Q: The target is a pectinesterase inhibitor domain-containing protein from Oryza, and the binder is a 69-residue minibinder.
Target sequence: MEKPTILSVVTLSLTAAFLLTGGDACDGAPRMSAVDACKQASTADVMWQLCVRMLGTSPEPKEVTCYVFTAMNSNIEQYVISYEAADKVRQDASSSQQLSTACDTCMRNYDVAKMKMVYSRDRLRSCDLSAETRVDLLAAVVAVDDCATLLLRAGGDKTPLHRMVLLDRDRAVLLLRLAILLLPNKS
Starting binder sequence: MSKFTLEERQILIEARNVVDDYKNGDPEEVSKWASSEKDRLAKALGRPDLVGDNIEAIEKLIEYVEEEL

A model of the two together, with the target as the first chain:
Amino acid sequence: MEKPTILSVVTLSLTAAFLLTGGDACDGAPRMSAVDACKQASTADVMWQLCVRMLGTSPEPKEVTCYVFTAMNSNIEQYVISYEAADKVRQDASSSQQLSTACDTCMRNYDVAKMKMVYSRDRLRSCDLSAETRVDLLAAVVAVDDCATLLLRAGGDKTPLHRMVLLDRDRAVLLLRLAILLLPNKS
Amino acid sequence: MSKFTLEERQILIEARNVVDDYKNGDPEEVSKWASSEKDRLAKALGRPDLVGDNIEAIEKLIEYVEEEL
């Protein structure tokens, strides 16, 4: 009972996990520690702090693809949270019409950003490091930044939602910069 | 709509983070990488006159780009 079930699941899971857990999935991908990847991806102290929170500080070198997958998953998970937070503010009776409209636009922008990140993650699983991936990740950054601007203009800049969106923008830039470490052979 | 390309939007966002970090973060870390990123951003926007190792040049670059939005 236990062993036959575990063996069957382990067999299928090992195939998928081997591709996801950081074998050399993409030949020629640079290898570095999480600390070194964060140093190369971070352009500010807030970016550094966020990066080490996402990737950790292990000195063990890994393919950068592992860090990009980790950052993609972190961004996607957080986008669900921020989308739901925007919806709560949109529905709050005390929200101005301008703030409610800004939140509605933010929700649409987050749907687009999440879709582009999911698509980019699927392409990375096939080692597709094309310029389209860079454009899609950058479009996600811009979509989140546009949301931050709309919230600021609507007087929402001191809310928890605006702070979440600013962090999401930083995570999206970190992801883009980590992915760019994979793209030097595509410039 | 926006007269900036997606790549120019990225440059603007990164430059804002550099300035915010200078105002709110560790000045030593800003100094370490800010000059090379600022020089790259200035050249990419056709403003090689803003190349140089100081935060004032970064602030001038950001003001320039924000006025063009």
Structures and affinity changes alike are computed here, and no measurement has confirmed them. What does the mutant p.Gln10Tyr + p.Arg16Lys + p.Lys60Phe do?

A: It is expected to enhance affinity, so all three mutations enter the working design. On binder helix 1, Gln10 lies against the target's Leu138 and Leu176; Tyr10 keeps both and adds Val173. Arg16 sits near the target's Arg169, a like charge. Lys16 is still near it but also forms a salt bridge with the target's Asp145. Residue 60, on helix 3, has no steady target contact either way. A larger aromatic ring on a nonpolar patch probably helps, though the three mutations aren't separated.

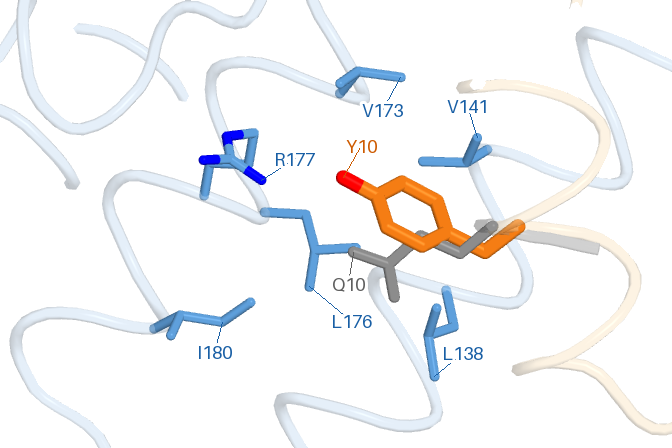
Close-up of p.Gln10Tyr, with the old side chain in gray, the new one in orange and target residues including Leu138, Val173 and Leu176 in blue. These views use one predicted model apiece and draw its polar contacts as dashes; some don't hold up in repeat predictions, and the text doesn't count them.

Q: Next, on that design: p.Asn17Ile + p.Trp33Gln + p.Tyr64Met?

A: This mutant too is expected to enhance affinity, and its mutations are carried forward. Asn17, on helix 1, has only marginal contact with the target; Ile17 settles against Met47, Asp170 and Val173. On helix 2, Trp33 gives up its contacts with the target's Ser42, Thr43 and Ala44, and Gln33 makes no steady one. Residue 64 touches nothing before or after. The likeliest gain is a nonpolar side chain meeting Met47 and Val173, apparently enough to offset the lost tryptophan contacts.

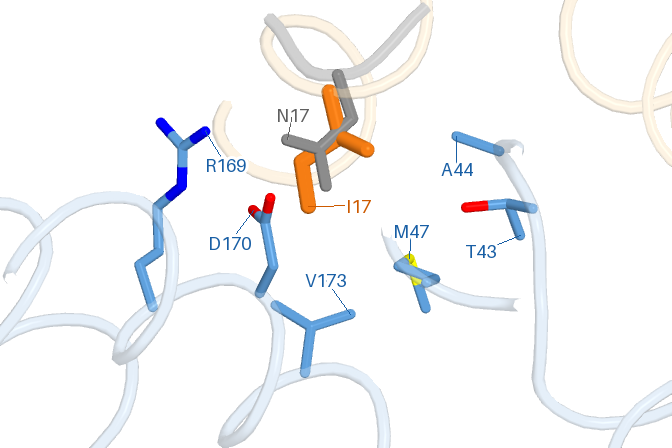
Close-up of p.Asn17Ile, with target residues including Met47, Asp170 and Val173.

Q: And p.Asp26Glu + p.Glu28Asp + p.Arg40Phe?

A: Affinity is expected to fall, and the working design stays as it was. Asp26, in a loop, is clear of the target, whereas the longer Glu26 comes close to the target's Asp45. Residue 28 makes no steady contact in either form. Arg40, on helix 2, sits near the target's Arg177; Phe40 removes that like charge but finds no contact of its own. Repulsion between Glu26 and Asp45 may contribute.

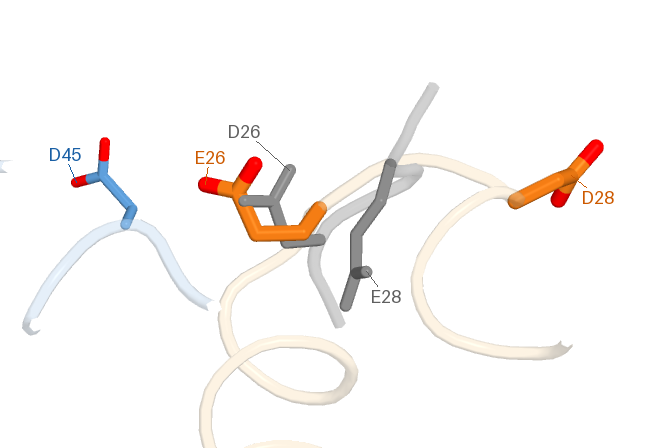
Close-up of p.Asp26Glu and p.Glu28Asp, with the target's Asp45.

Q: What about p.Ile13Trp + p.Glu28Asn + p.Val30Leu?

A: This mutant is expected to reduce affinity sharply, so none of it is kept. The model no longer finds a reliable placement for the binder, which leaves no new contacts to read. In the working design, Ile13 on helix 1 lies among the target's Val141, Val142, Asp145 and Arg169, while residues 28 and 30 on helix 2 touch nothing. Tryptophan is probably too bulky for the space isoleucine fills.

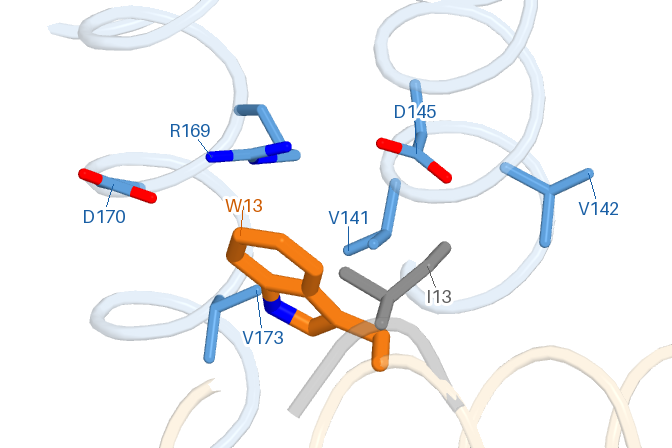
Close-up of p.Ile13Trp, with target residues including Val141, Val142, Asp145 and Arg169.

Q: Then p.Lys16Pro + p.Glu28Asp + p.Arg40Gln?

A: A large loss of affinity is predicted, and the working design is unchanged. Lys16 holds a salt bridge with the target's Asp145. Proline has no charge to replace it and also tends to disrupt a helix, a plausible cause of the unreliable pose. Residue 28 makes no contact beforehand, and Arg40 only sits near a like charge, Arg177.

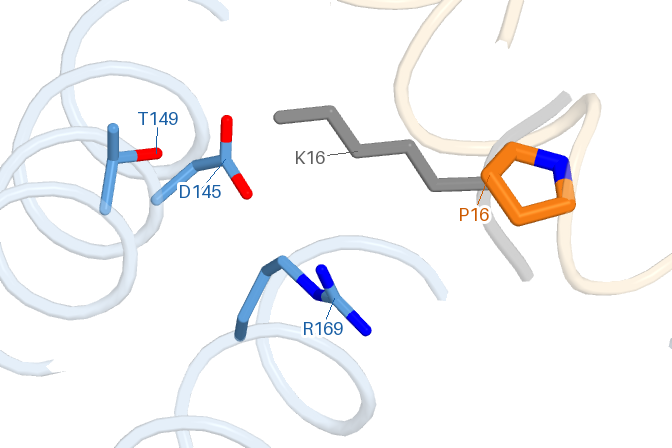
Close-up of p.Lys16Pro, with the target's Asp145, Thr149 and Arg169.

Q: How does p.Leu6Val + p.Ile17Ala + p.Asp21Trp fare?

A: It is expected to reduce affinity strongly and is dropped. All three residues are on helix 1 and all touch the target: Leu6 meets Leu138, Ala139 and Val142; Ile17 meets Met47, Asp170 and Val173; Asp21 rests on Ala44. The binder's placement becomes uncertain. Two nonpolar side chains shrink while a small acidic one becomes a large ring, so poorer fit is a reasonable guess, but the blame can't be divided.

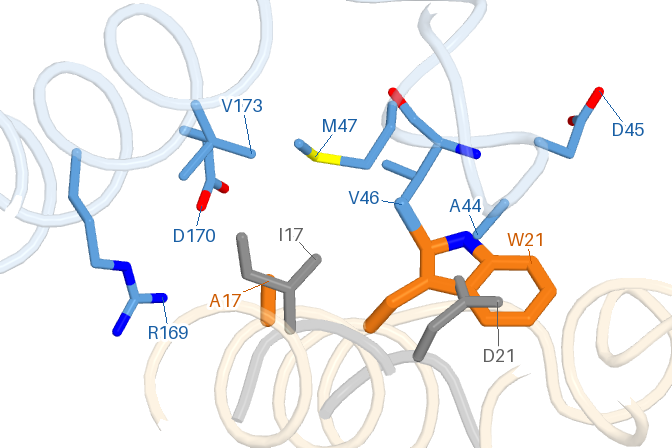
Close-up of p.Ile17Ala and p.Asp21Trp, with target residues including Ala44, Met47, Asp170 and Val173.

Q: And p.Ile13Lys + p.Asp26Arg + p.Glu28Lys?

A: Affinity is again expected to drop a long way, and nothing is carried forward. No dependable pose emerges. Residues 26 and 28 make no steady contact in the working design, so Ile13 is the natural suspect: lysine would put a charge beside Val141 and Val142, and close to the positive Arg169.

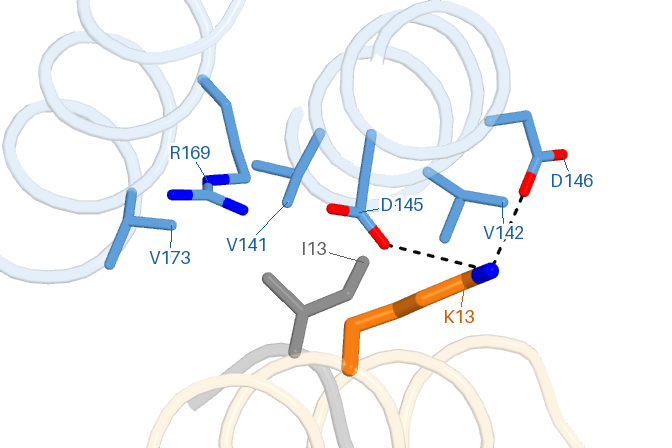
Close-up of p.Ile13Lys, with target residues including Val141, Val142, Asp145 and Arg169.

Q: What does p.Glu7Lys + p.Gln33Gly + p.Leu69Tyr do?

A: This mutant is expected to reduce affinity, though less drastically, and the working design stands. Glu7, on helix 1, lies against the target's Leu138, a contact Lys7 loses. Leu69, near the binder's end, has a marginal touch on Thr149 and Arg153 that Tyr69 does not keep. Position 33 is free of steady contact throughout. Lost contact at the two ends of the binder fits the result, without showing which mutation matters more.

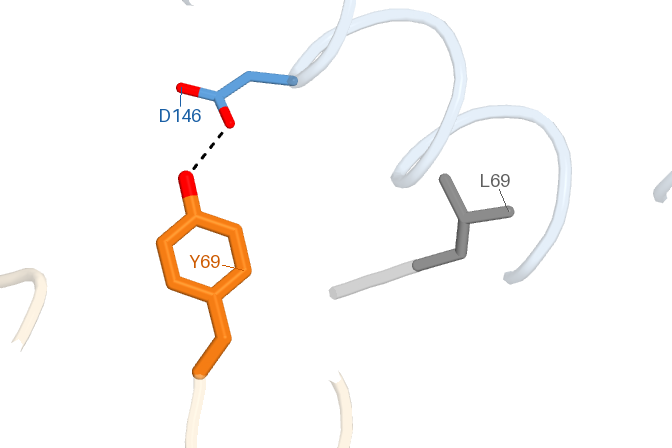
Close-up of p.Leu69Tyr, with the target's Asp146.

Q: Next is p.Leu6Tyr + p.Ile13Met + p.Glu68Ala.

A: Here too a large reduction in affinity is expected, and the mutant is set aside. Leu6 and Ile13 both sit on nonpolar target surface, around Leu138, Ala139, Val141 and Val142, while Glu68 on helix 3 touches nothing. The pose is lost. Tyrosine is bulkier than leucine, and methionine is longer and more flexible than isoleucine, so shape may matter here as well as polarity.

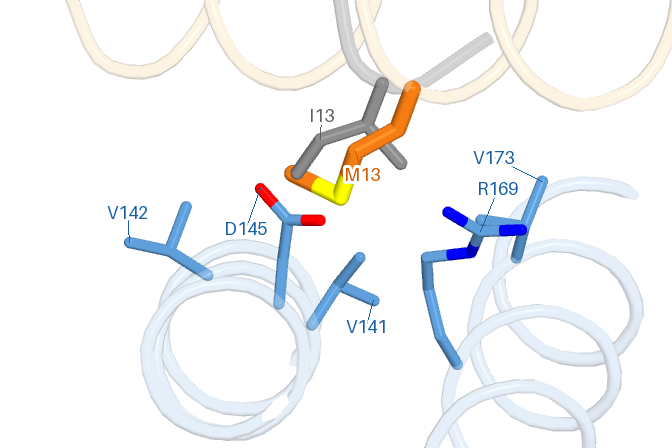
Close-up of p.Ile13Met, with target residues including Val141, Val142, Asp145 and Arg169.

Q: And p.Glu7Ile + p.Lys16Asp + p.Ile17Arg?

A: It is expected to reduce affinity severely, so the working design remains. The model gives no trustworthy placement. Lys16 pairs with Asp145, and an aspartate there would set negative against negative. Arg17 would replace a nonpolar side chain beside Met47 and Val173, and Ile7 would remove a charge. Any of these could contribute.

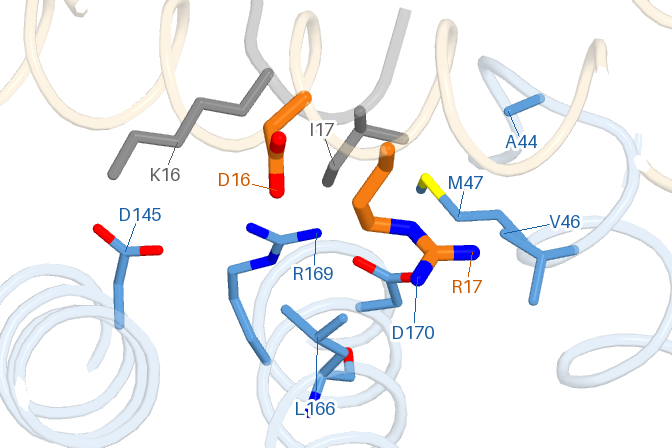
Close-up of p.Ile17Arg and p.Lys16Asp, with target residues including Met47, Asp145, Arg169 and Asp170.

Q: What of p.Val18Phe + p.Ser31Lys + p.Glu37Val?

A: This one is expected to enhance affinity, and all three mutations join the working design. The direct contacts do not show why: Val18 loses a marginal touch on the target's Thr43, Glu37 loses its contact with the same residue, and residue 31 has none before or after. Elsewhere, the binder's Arg9 gains a salt bridge with Asp145, which may help.

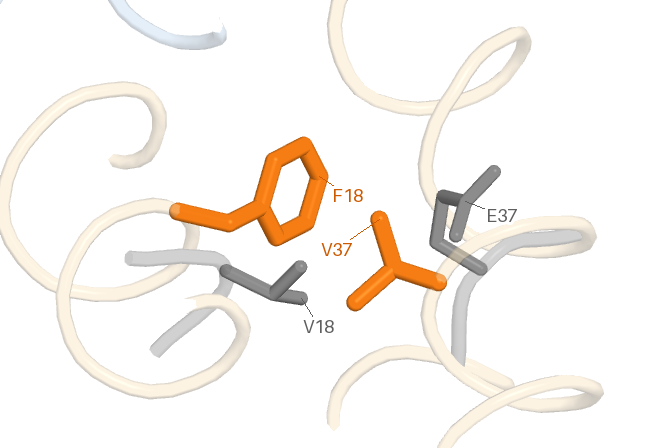
Close-up of p.Glu37Val and p.Val18Phe, with no target residue near enough to be drawn.

Q: Then p.Leu12Ile + p.Glu14Leu + p.Glu68Asn?

A: Affinity is expected to stay about the same, so the working design is not replaced. On helix 1, Glu14 gives up a salt bridge with the target's Arg177, and Leu14 only grazes Thr43, Val173 and Arg177. Tyr10 gains a hydrogen bond to Arg177 but loses Val173, and Leu69 loses a backbone hydrogen bond to Arg153. Residues 12 and 68 touch nothing. Gains and losses seem to balance.

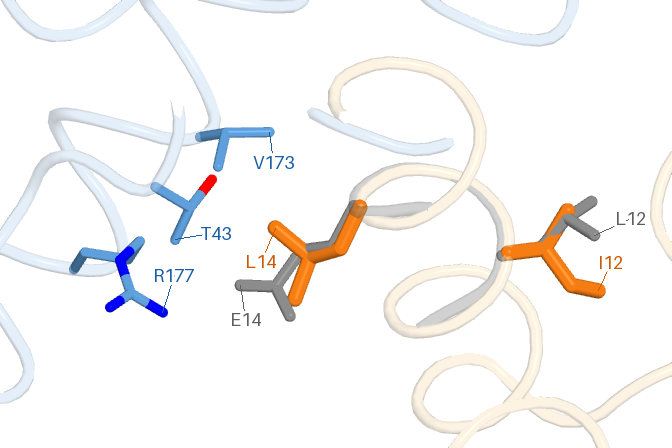
Close-up of p.Glu14Leu and p.Leu12Ile, with the target's Thr43, Val173 and Arg177.

Q: Keep p.Glu14Leu + p.Glu68Asn, but pair them with p.Ile11Leu instead?

A: Now affinity is expected to fall heavily, and the working design holds. Leu14 again swaps the salt bridge for slight contact, and Leu69 again loses its hydrogen bond. Residue 11 does not touch the target in either form, so the contacts don't explain the gap between this mutant and the previous one. The comparison points to p.Ile11Leu, or to the absence of p.Leu12Ile, rather than to the shared pair alone.

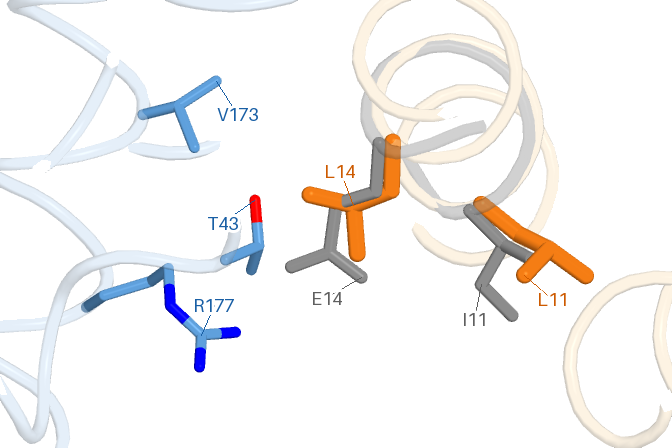
Close-up of p.Glu14Leu and p.Ile11Leu, with the target's Thr43, Val173 and Arg177.

Q: What about p.Glu7Pro + p.Ile13Pro + p.Asp21Lys?

A: A steep loss of affinity is predicted, and nothing is kept. In the working design Glu7 forms a salt bridge with the target's Arg134, Ile13 keeps its four contacts, and the Asp21 side chain hydrogen-bonds to the backbone of Asp45 and Val46. No reliable pose survives. Two prolines in one helix are likely to disturb it, which hides whatever Lys21 does by itself.

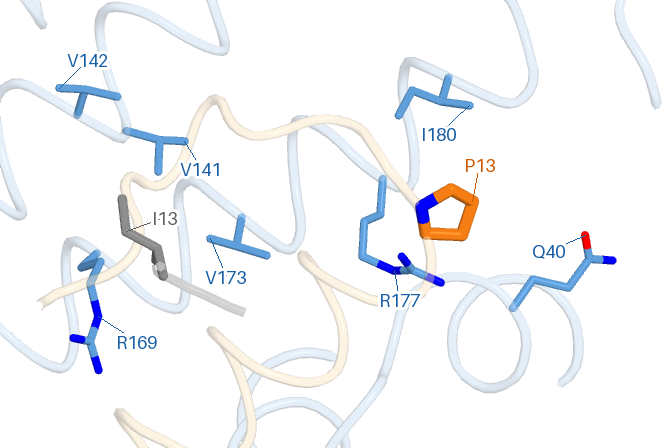
Close-up of p.Ile13Pro, with target residues including Val141, Val142, Arg169 and Val173.

Q: And p.Tyr10Gln + p.Glu14Leu + p.Phe18Ile?

A: It is expected to reduce affinity greatly, leaving the working design as it was. Tyr10 rests on Leu138, Val173 and Leu176, and Gln10 would give up that aromatic surface. Phe18 has no steady contact to lose. Since p.Glu14Leu was roughly neutral in one earlier mutant, the loss of Tyr10 is a likely cause, though p.Phe18Ile can't be excluded.

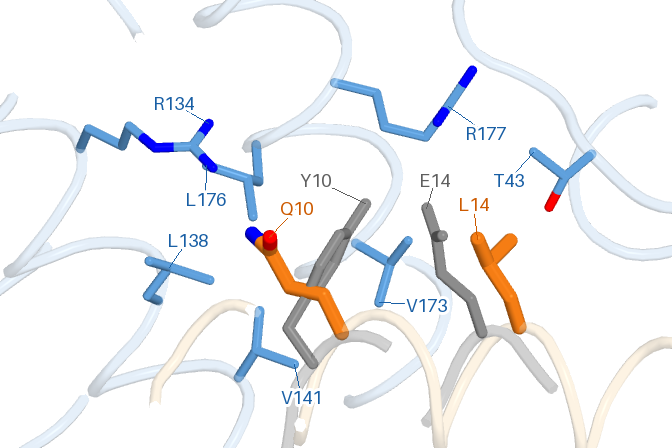
Close-up of p.Tyr10Gln and p.Glu14Leu, with target residues including Leu138, Val173, Leu176 and Arg177.

Q: Finally, p.Glu14Leu + p.Asn54Asp + p.Ala57Thr?

A: This mutant is expected to enhance affinity, and its mutations are carried forward. Glu14 loses its salt bridge with Arg177 and Leu14 makes only slight contact, while Tyr10 trades Val173 for a hydrogen bond to Arg177. Much the same exchange came with no net change earlier, so it doesn't account for the gain. Residues 54 and 57, on helix 3, do not touch the target, so their part is unexplained.

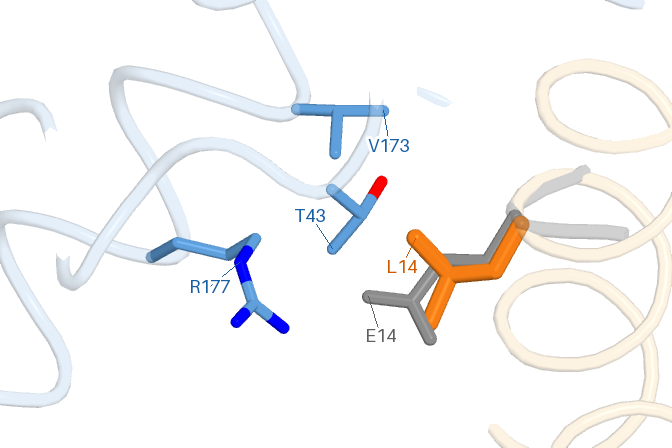
Close-up of p.Glu14Leu, with the target's Thr43, Val173 and Arg177.

Q: Which design is best overall, and how does it compare with the start?

A: The best is the working design with that last mutant's changes included. Its predicted affinity is far better than the starting binder's, and its modelled pose is confident.
Final binder sequence: MSKFTLEERYILILAKIFVDDYKNGDPEEVKKQASSVKDRLAKALGRPDLVGDDIETIEFLIEMVEEEL

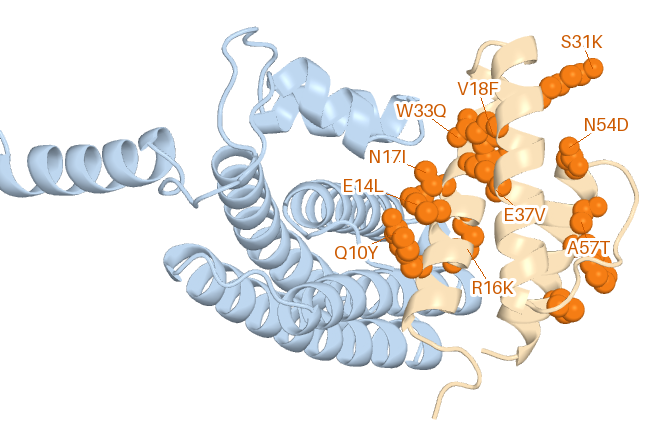
The whole final complex, with the target in pale blue, the binder in pale orange and the side chains that differ from the start as orange spheres.

Q: What, then, does this target want from a binder?

A: The predictions favor a first helix that carries most of the interface, with nonpolar and charged positions each matched to their surroundings.

Leucine at 6 and isoleucine at 13 and 17 suit the nonpolar surface around Leu138, Val141, Val142 and Met47. Every replacement tried at these positions came with a large predicted loss, always alongside other mutations. Position 10 favors tyrosine over glutamine.

Charge should oppose charge. Arg9, never varied, and Lys16 face Asp145, with Arg9 also reaching Asp146; Glu7 pairs with Arg134. Proline or aspartate at 16, and lysine, isoleucine or proline at 7, all appeared in mutants predicted to be weaker. Asp21 is best left alone, since its side chain hydrogen-bonds to the backbone of Asp45 and neither tryptophan nor lysine came through well.

Position 14 is more forgiving: leucine can replace glutamate, but the outcome depends on its companions. Helix 2 contributes less, chiefly a hydrogen bond from the Gln33 side chain to the backbone of Thr43, and on helix 3 the backbone of Glu66 bonds to Arg153.

The predictions advise against proline within helix 1, bulk or charge at position 13, and extra negative charge near Asp45. They also advise caution at positions that touch nothing, such as 11, where a mild change may still be costly.